# A nanobody against a NifU family protein

The target was a NifU family protein from Spirochaetales, and the sequence used may represent one domain of it.

Target sequence: MADNIEKSVIDAINAIRPALQNDGGDIEFINYDAESKNAHVKLVGACAGCPMSQLTLTNGVQRYIRETVDPEITVINDNQI

Starting nanobody (VHH) sequence: QVQLVESGGGLVQAGGSLRLSCAASGFIYSLSFIYWYRQAPGKEREWVAAILRAFPITEYADSVKGRFTISRDNAKNTVYLQMNSLKPEDTAVYYCYVDDGGEYWGQGTQVTVSA

Computed backbone of the complex, before any changes:
């Protein structure tokens, strides 16, 4: 069932939040699509205001989730769709 | 604005070790990677290693796996590259790099490995 993976993605995102909050930003979990293995997030606060910073931060979130949850997960930043 | 200063380069015999430091100043996002690159004379700059700033997640080029270790000390805003079992092929200028909404390069530190 996808619930276990989705919970792990949410837990990983919650582990990331203190680092982003210390930077003046934050991250929201939007959804996890088990068929595509896409985890949708939204960067907020200071993290949301610069397109190049959003790409860098999205890649960092993705690397963390791939290391801690599932190496096939792709993180989609919904700010930039 | 980010400034990066490398240090720790020098001359070492093959099989030896060196530890490079990259001292950063200015703001870097916590989920940015900090990288080591190197450039040998007459060659293109090549990626060596990367570390995610906020978490101990690392990556290495195949040519250095098992010999080099990247690490960080966030309290000092410093990234290290421990280079062991050095080979003459590792001779290069080593650069610290971050892409954090702009590209920031250090000035480089020379590593020379003699036979």
């Amino acid at each position: 069932m996808a619930d276990n993976i989705e919970k792990s993605v949410i837990d990983a995102i919650n582990a990331i939040r203190p680092a982003l909050q210390n930077d003046g930003g934050d991250i929201e979990f939007i959804n996890y699509d088990a068929e595509s293995k896409n985890a949708h997030v939204k960067l907020v606060g200071a993290c949301a205001g610069c397109p190049m910073s959003q790409l860098t931060l999205t890649n960092g979130v993705q690397r963390y989730i791939r290391e801690t949850v599932d190496p096939e997960i792709t993180v989609i930043n919904d700010n930039q769709i | 604005q980010v400034q990066l200063v490398e240090s720790g380069g020098g001359l070492v015999q093959a099989g030896g070790s060196l530890r490079l430091s990259c001292a950063a100043s200015g703001f870097i996002y916590s989920l940015s990677f900090i990288y080591w690159y190197r450039q040998a004379p007459g060659k293109e700059r090549e990626w060596v290693a990367a570390i995610l700033r906020a978490f101990p997640i690392t990556e290495y080029a195949d040519s250095v796996k098992g010999r080099f270790t990247i690490s960080r000390d966030n309290a000092k805003n410093t990234v290290y590259l421990q280079m062991n079992s050095l080979k003459p092929e590792d001779t290069a200028v080593y650069y610290c790099y971050v892409d954090d909404g702009g590209e920031y390069w250090g000035q480089g530190t020379q590593v020379t490995v003699s036979a």

Residues are numbered sequentially along each chain, not by an antibody scheme, and all mutations were in the nanobody. Structures and outcomes were computed rather than measured, with each mutation judged by how a predictive model rated the interface.

The site was largely helical. One stretch of the target contributed I16, A19, L20 and the acidic D23, while another ran from M52 to E67 and included L57, Y64 and the basic R63. In the starting model, the nanobody's CDR1 gathered F27, Y29 and S30 around target D23 and set L31 against target I16 and L20. Its F33 met target R63, as did I57 and E59 of CDR2, while its F55 lay against target I16 and Y64.

Each variant was made from the best design up to that point, called the working design, and was compared with it.

## CDR1 and CDR2 against the helices

The first variant combined S30F and F55D. S30 had rested on target A19 and hydrogen-bonded to target D23 through both backbone and side chain, and F55 had covered target I16 and Y64. The pair scored far below the starting design and was dropped. The model could not place this nanobody reliably, so its contacts were unknown. Either mutation could have done harm, since one removed a hydroxyl beside a carboxylate and the other brought a charge to a hydrophobic patch.

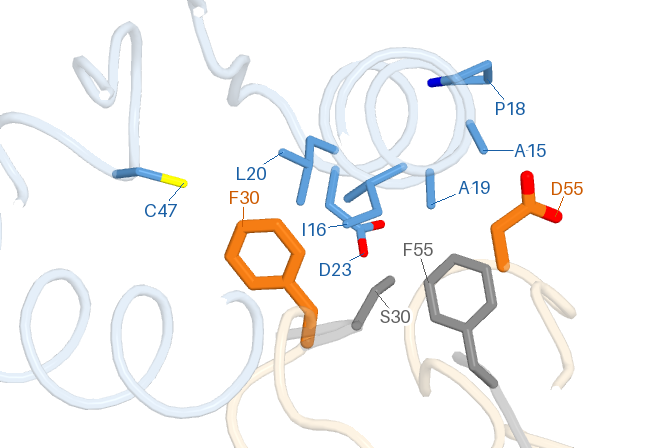
S30F and F55D are shown near target I16, A19, L20 and D23, with old side chains in gray, new ones in orange and target residues in blue. Only one of the repeated predictions is pictured each time, with dashes for its possible hydrogen bonds; the text goes by what most predictions agree on, which may be fewer bonds.

F55L, made alone, exchanged the ring on target I16 and Y64 for a branched aliphatic side chain. It was expected to reduce affinity and was not kept. No dependable binding geometry emerged, but the result suggested that hydrophobicity alone was insufficient here. Leucine is smaller than phenylalanine and lacks its broad, flat face.

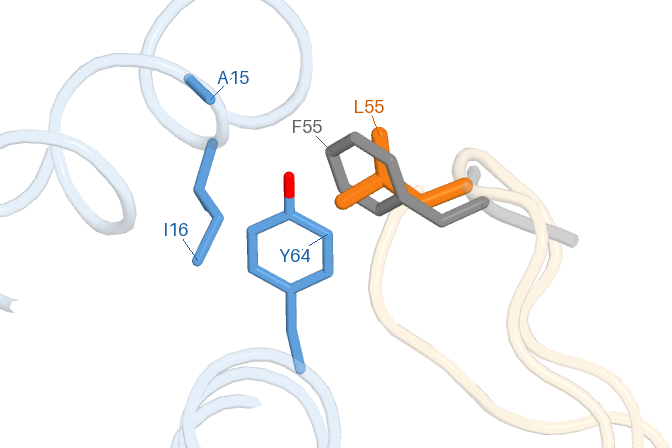
F55L is shown with target A15, I16 and Y64.

The next variant changed all three loops with S30I, L52W and G101R. Whereas S30 was bonded to target D23, L52 only grazed target G60, and G101 lay at the edge of target M52, S53 and T56. The combination scored below the working design and was set aside. Its placement on the target was uncertain. Isoleucine cannot supply serine's side-chain hydrogen bond, though the added bulk of tryptophan or arginine could equally have been responsible.

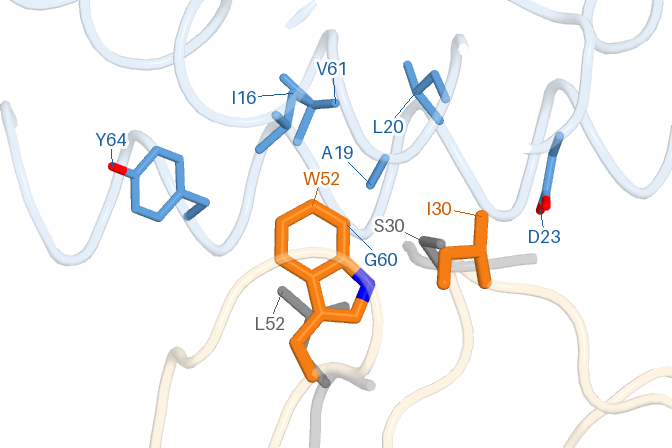
S30I and L52W appear among target residues including A19, D23, G60 and Y64.

F33Y added a hydroxyl to the CDR1 ring that leaned on target R63. Predicted affinity fell, and phenylalanine stayed. The tyrosine still lay against R63 and even hydrogen-bonded to it, so the contacts did not explain the loss. One possibility was that the new bond failed to repay the cost of taking a hydroxyl out of water.

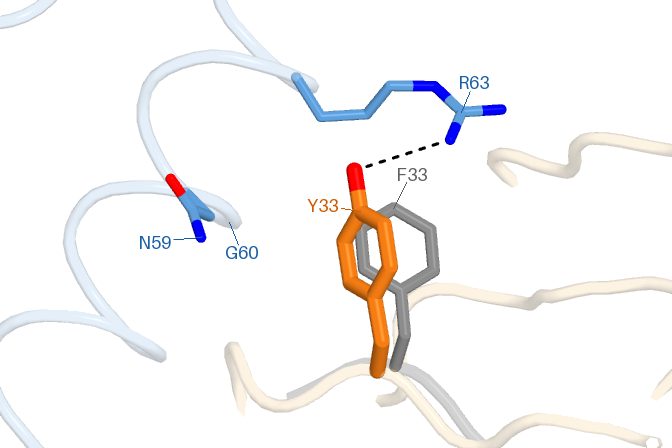
F33Y is shown beside target N59, G60 and R63.

## The three loops and the rim of the site

S32W, D100E and G101V enlarged three residues with only glancing contacts: S32 with target T56, D100 with target S53 and T56, and G101 with both of those and target M52. Together they were expected to reduce affinity, and none was retained. The prediction did not settle on a clear complex. There may have been little spare room along this helix, but no single mutation could be blamed.

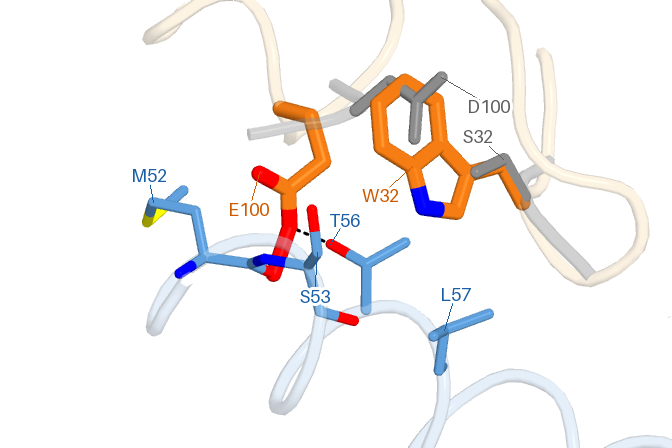
D100E and S32W are shown with target M52, S53, T56 and L57.

Another variant carried F27T, F33G and A54E. F27 had lain against target D23 and F33 against target R63, while A54 had just reached target A19. This one scored far below the working design and was discarded. With no trustworthy model of the complex, the cause remained open. Losing two aromatic rings probably removed useful contact surface, and the new charge may have added to the cost.

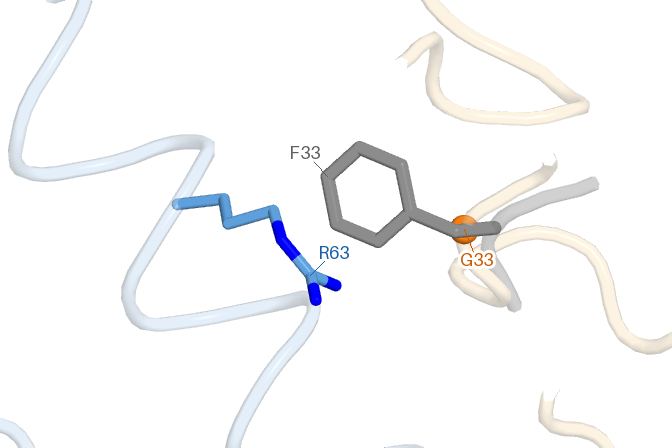
F33G is shown next to target R63.

F55G was then paired with D100N, removing the ring from target I16 and Y64 and neutralizing the aspartate that skimmed target S53 and T56. The expected effect was reduced affinity, so the starting sequence remained the working design. New contacts could not be assigned with confidence. Given the F55L result, loss of the ring was a plausible cause, and this variant could say little about D100N itself.

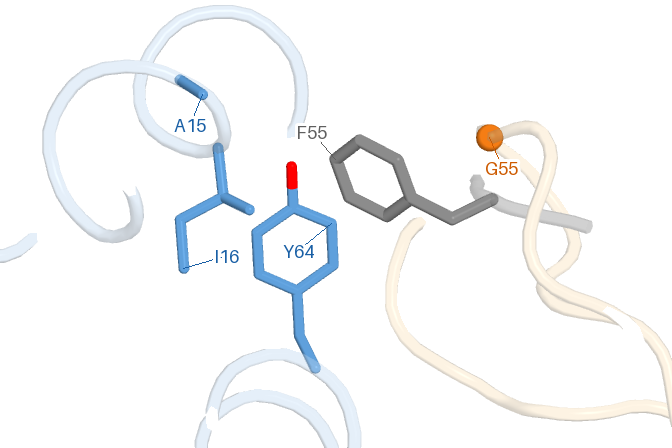
F55G appears with target A15, I16 and Y64.

S30N, A50D and G101D came next. S30 had contacted target A19 and D23, A50 in CDR2 had no consistent partner, and G101 had brushed target M52, S53 and T56. The variant scored above the starting sequence and became the working design.

N30 preserved the backbone and side-chain hydrogen bonds to target D23, fitted against both A19 and D23, and added a hydrogen bond to the backbone of A19. D50 formed a salt bridge with target R63, while D101 touched target M52 and S53 only lightly. Elsewhere, F33 gained contact with target N59 and G60, and F55 with target A19. Asparagine's amide reaches farther than serine's hydroxyl and, unlike the phenylalanine and isoleucine tried earlier, can still donate hydrogen bonds. Aspartate complements the charge of arginine. Both were plausible sources of the gain, although the three mutations were not tested separately.

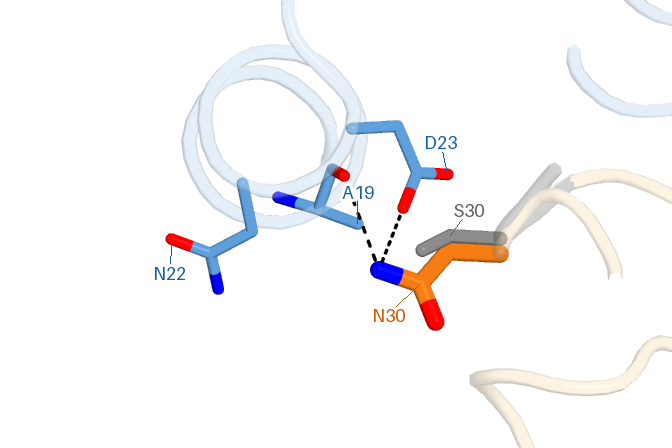
S30N is shown with target A19, N22 and D23.

## In and behind the CDR1 and CDR2 surface

I51D altered the nanobody residue next to D50, an isoleucine with no regular contact with the target. It was expected to reduce affinity and was not carried forward. The aspartate found no target partner either, and the only contact gained was packing of nanobody E59 against target R63, which did not account for the decline. Isoleucine at this position commonly points into a nanobody's core, so a charge there may have unsettled the support for CDR2.

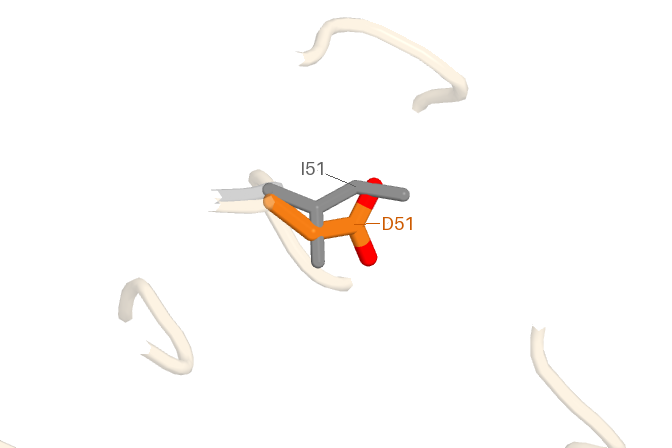
I51D is shown with no target residue near enough to be drawn.

F33Y was tried again on the new background, where the phenylalanine lay against target N59, G60 and R63. It scored below the working design, and F33 was retained. The tyrosine kept those neighbors and hydrogen-bonded to the backbone of target N59, but the salt bridge from nanobody E59 to target R63 disappeared. In both backgrounds, then, the hydroxyl found a partner without improving the prediction. It may have been costly to accommodate so close to the arginine.

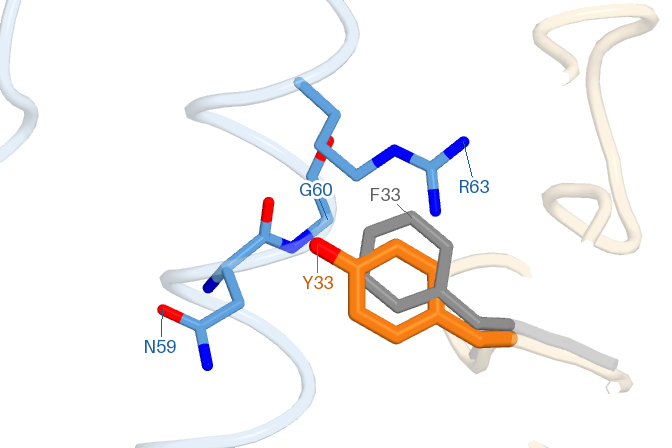
F33Y is drawn with target N59, G60 and R63.

F27Y and L31S changed two CDR1 residues, the first resting on target D23 and the second on target L20. A large reduction in affinity was predicted, and both were rejected. The model gave no reliable arrangement of the two proteins. Replacing leucine with a small polar residue probably left a hydrophobic part of the target poorly covered, although a contribution from F27Y could not be excluded.

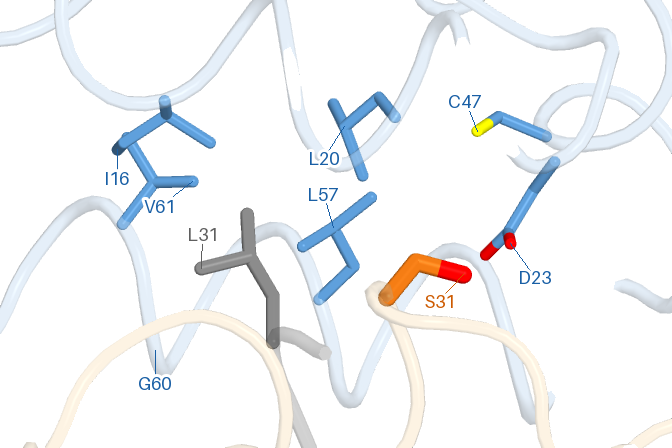
L31S is shown among target residues including I16, L20, L57, G60 and V61.

## CDR3 and CDR2 along the helix from target M52 to Y64

D100N now came alone, at the CDR3 position that lightly touched target S53 and T56. It was expected to enhance affinity and joined the working design. N100 made a hydrogen bond to target T56 through its own backbone. Because the new amide was not the bonding group, the benefit may have been indirect: removing a charge from the nanobody's acidic run of D99, D100 and D101, with little change in size, could have let the loop settle against the helix. The same mutation had earlier lost in company with F55G and on a different background, which showed why a combination's result cannot be assigned to each member.

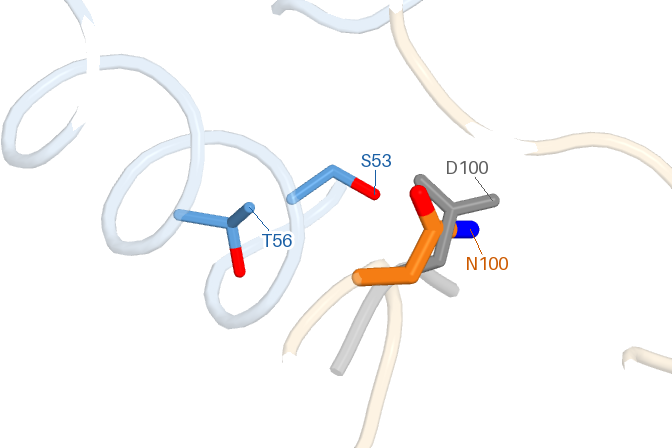
D100N is shown beside target S53 and T56.

L52N and D99L followed. In the working design, nanobody L52 had made marginal contact with target Y64, and D99 with target T56. The pair scored above that design, and both mutations were carried forward. N52 had no persistent contact with the target, whereas L99 packed against target M52. Leucine suits methionine's flexible, nonpolar side chain, and this mutation also removed more negative charge from CDR3. That offered a reasonable explanation, but the share due to L52N was unknown.

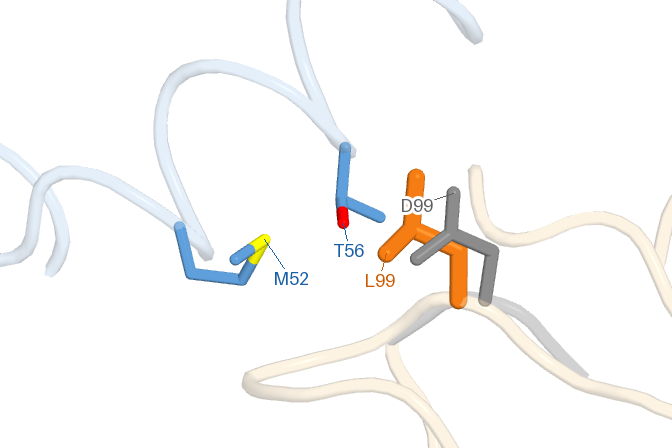
D99L is shown with target M52 and T56.

Two conservative mutations, F55Y and N100Q, were made together. F55 had covered target I16, A19 and Y64, and N100 had its backbone bond to target T56. The result scored below the working design and was not adopted. Y55 kept the same partners, while Q100 kept the T56 bond and added a backbone-to-backbone hydrogen bond with target S53, so the contacts gave no evident reason. A hydroxyl near a hydrophobic patch, or a longer and more flexible residue at position 100, might have carried a cost.

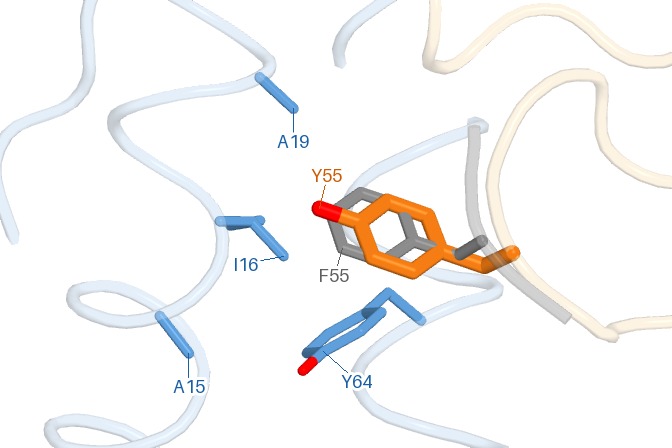
F55Y appears with target A15, I16, A19 and Y64.

## Around target R63, M52 and S53

D50W and G102M put larger, hydrophobic residues in place of the aspartate paired with target R63 and a glycine at the fringe of target M52. This variant was expected to reduce affinity greatly and was dropped. W50 made only slight contact with R63, and M102 engaged M52 no more than glycine had. Nanobody E59 also lost its salt bridge to R63, and L31 lost contact with target G60. The loss of charge pairing around the arginine was the likeliest cause, perhaps compounded by tryptophan displacing its neighbors, though G102M was not tested apart.

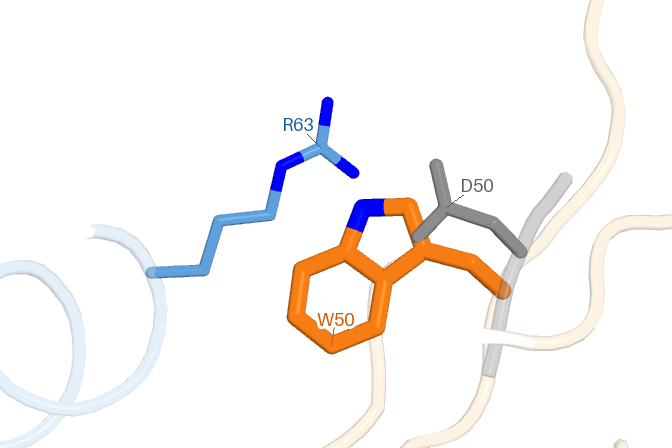
D50W is shown beside target R63.

E59D shortened the nanobody glutamate that formed a salt bridge with target R63, and D101V replaced the aspartate that brushed target M52 and S53. Together they scored below the working design, which stayed unchanged. D59 scarcely reached R63, V101 remained peripheral, and L31 again lost its contact with target G60. Since aspartate has the same charge as glutamate but is one methylene shorter, the missing salt bridge suggested that reach mattered. The valine may also have contributed.

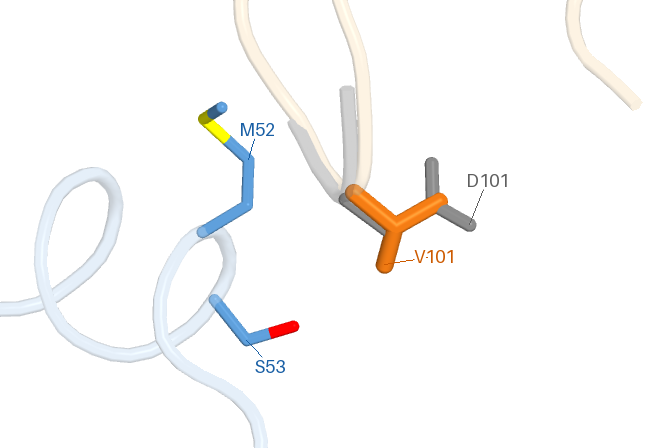
D101V is shown with target M52 and S53.

Y29E was combined with L99V. Y29 had spread across target D23, S53 and L57 and hydrogen-bonded to S53, while L99 had rested on target M52. The variant scored far below the working design and was not kept. Much of the contact pattern survived: E29 still bonded to S53 and touched S53 and L57, V99 still met M52, and L31 gained contact with target L57. Position 29 no longer packed against target D23, however. Exchanging a broad ring for a negative charge near that aspartate was probably unfavorable, and the shorter valine may have covered the methionine less well.

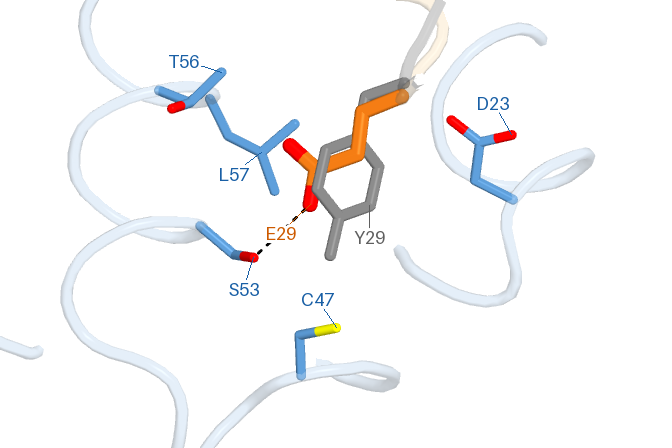
Y29E is shown with target D23, C47, S53, T56 and L57.

## The interface as a whole

The best design overall carried S30N, A50D, L52N, D99L, D100N and G101D. It scored far above the starting nanobody, and its interface was predicted with confidence, although binding itself remained untested.

Final sequence: QVQLVESGGGLVQAGGSLRLSCAASGFIYNLSFIYWYRQAPGKEREWVADINRAFPITEYADSVKGRFTISRDNAKNTVYLQMNSLKPEDTAVYYCYVLNDGEYWGQGTQVTVSA

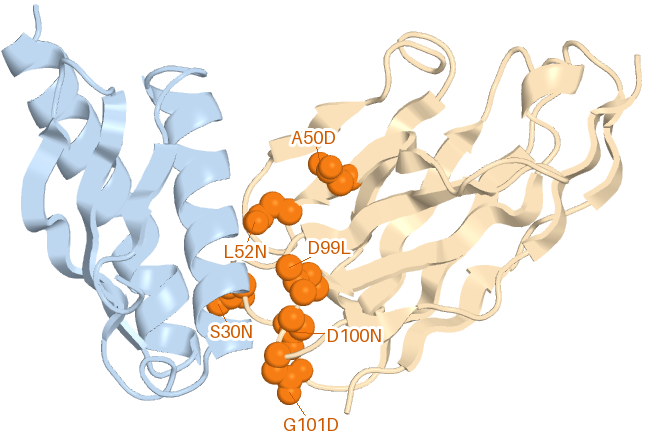
The final complex is shown with the target in pale blue, the nanobody in pale orange and the side chains that differ from the start as orange spheres.

Around target D23, the predictions favored a compact hydrogen-bonding residue at nanobody position 30, where asparagine also reached the backbone of target A19, flanked by the rings of F27 and Y29. On the hydrophobic surface they favored L31 against target L20 and G60, and F55 against target I16, A19 and Y64. Nanobody I57 lay against target Y64 and E67 but was never varied. Target R63 was best served by the plain phenyl ring of F33 and by acids of suitable reach, aspartate at nanobody position 50 and glutamate at 59. In CDR3, the preferred design placed leucine at 99 against target M52 and a neutral asparagine at 100, with its backbone bonded to target T56.

The clearest things to avoid, because each was tested alone, were tyrosine at nanobody position 33, aspartate at 51 and leucine at 55. With less certainty, the combined mutations argued against hydrophobic residues at 30, a small polar residue at 31, an acid at 29, bulk at 50, a shorter acid at 59 and the other replacements tried for F55. Overall, the predictions favored keeping the hydrophobic contacts and the salt bridges to target R63 intact, and an extra hydrogen bond was no guarantee of higher predicted affinity.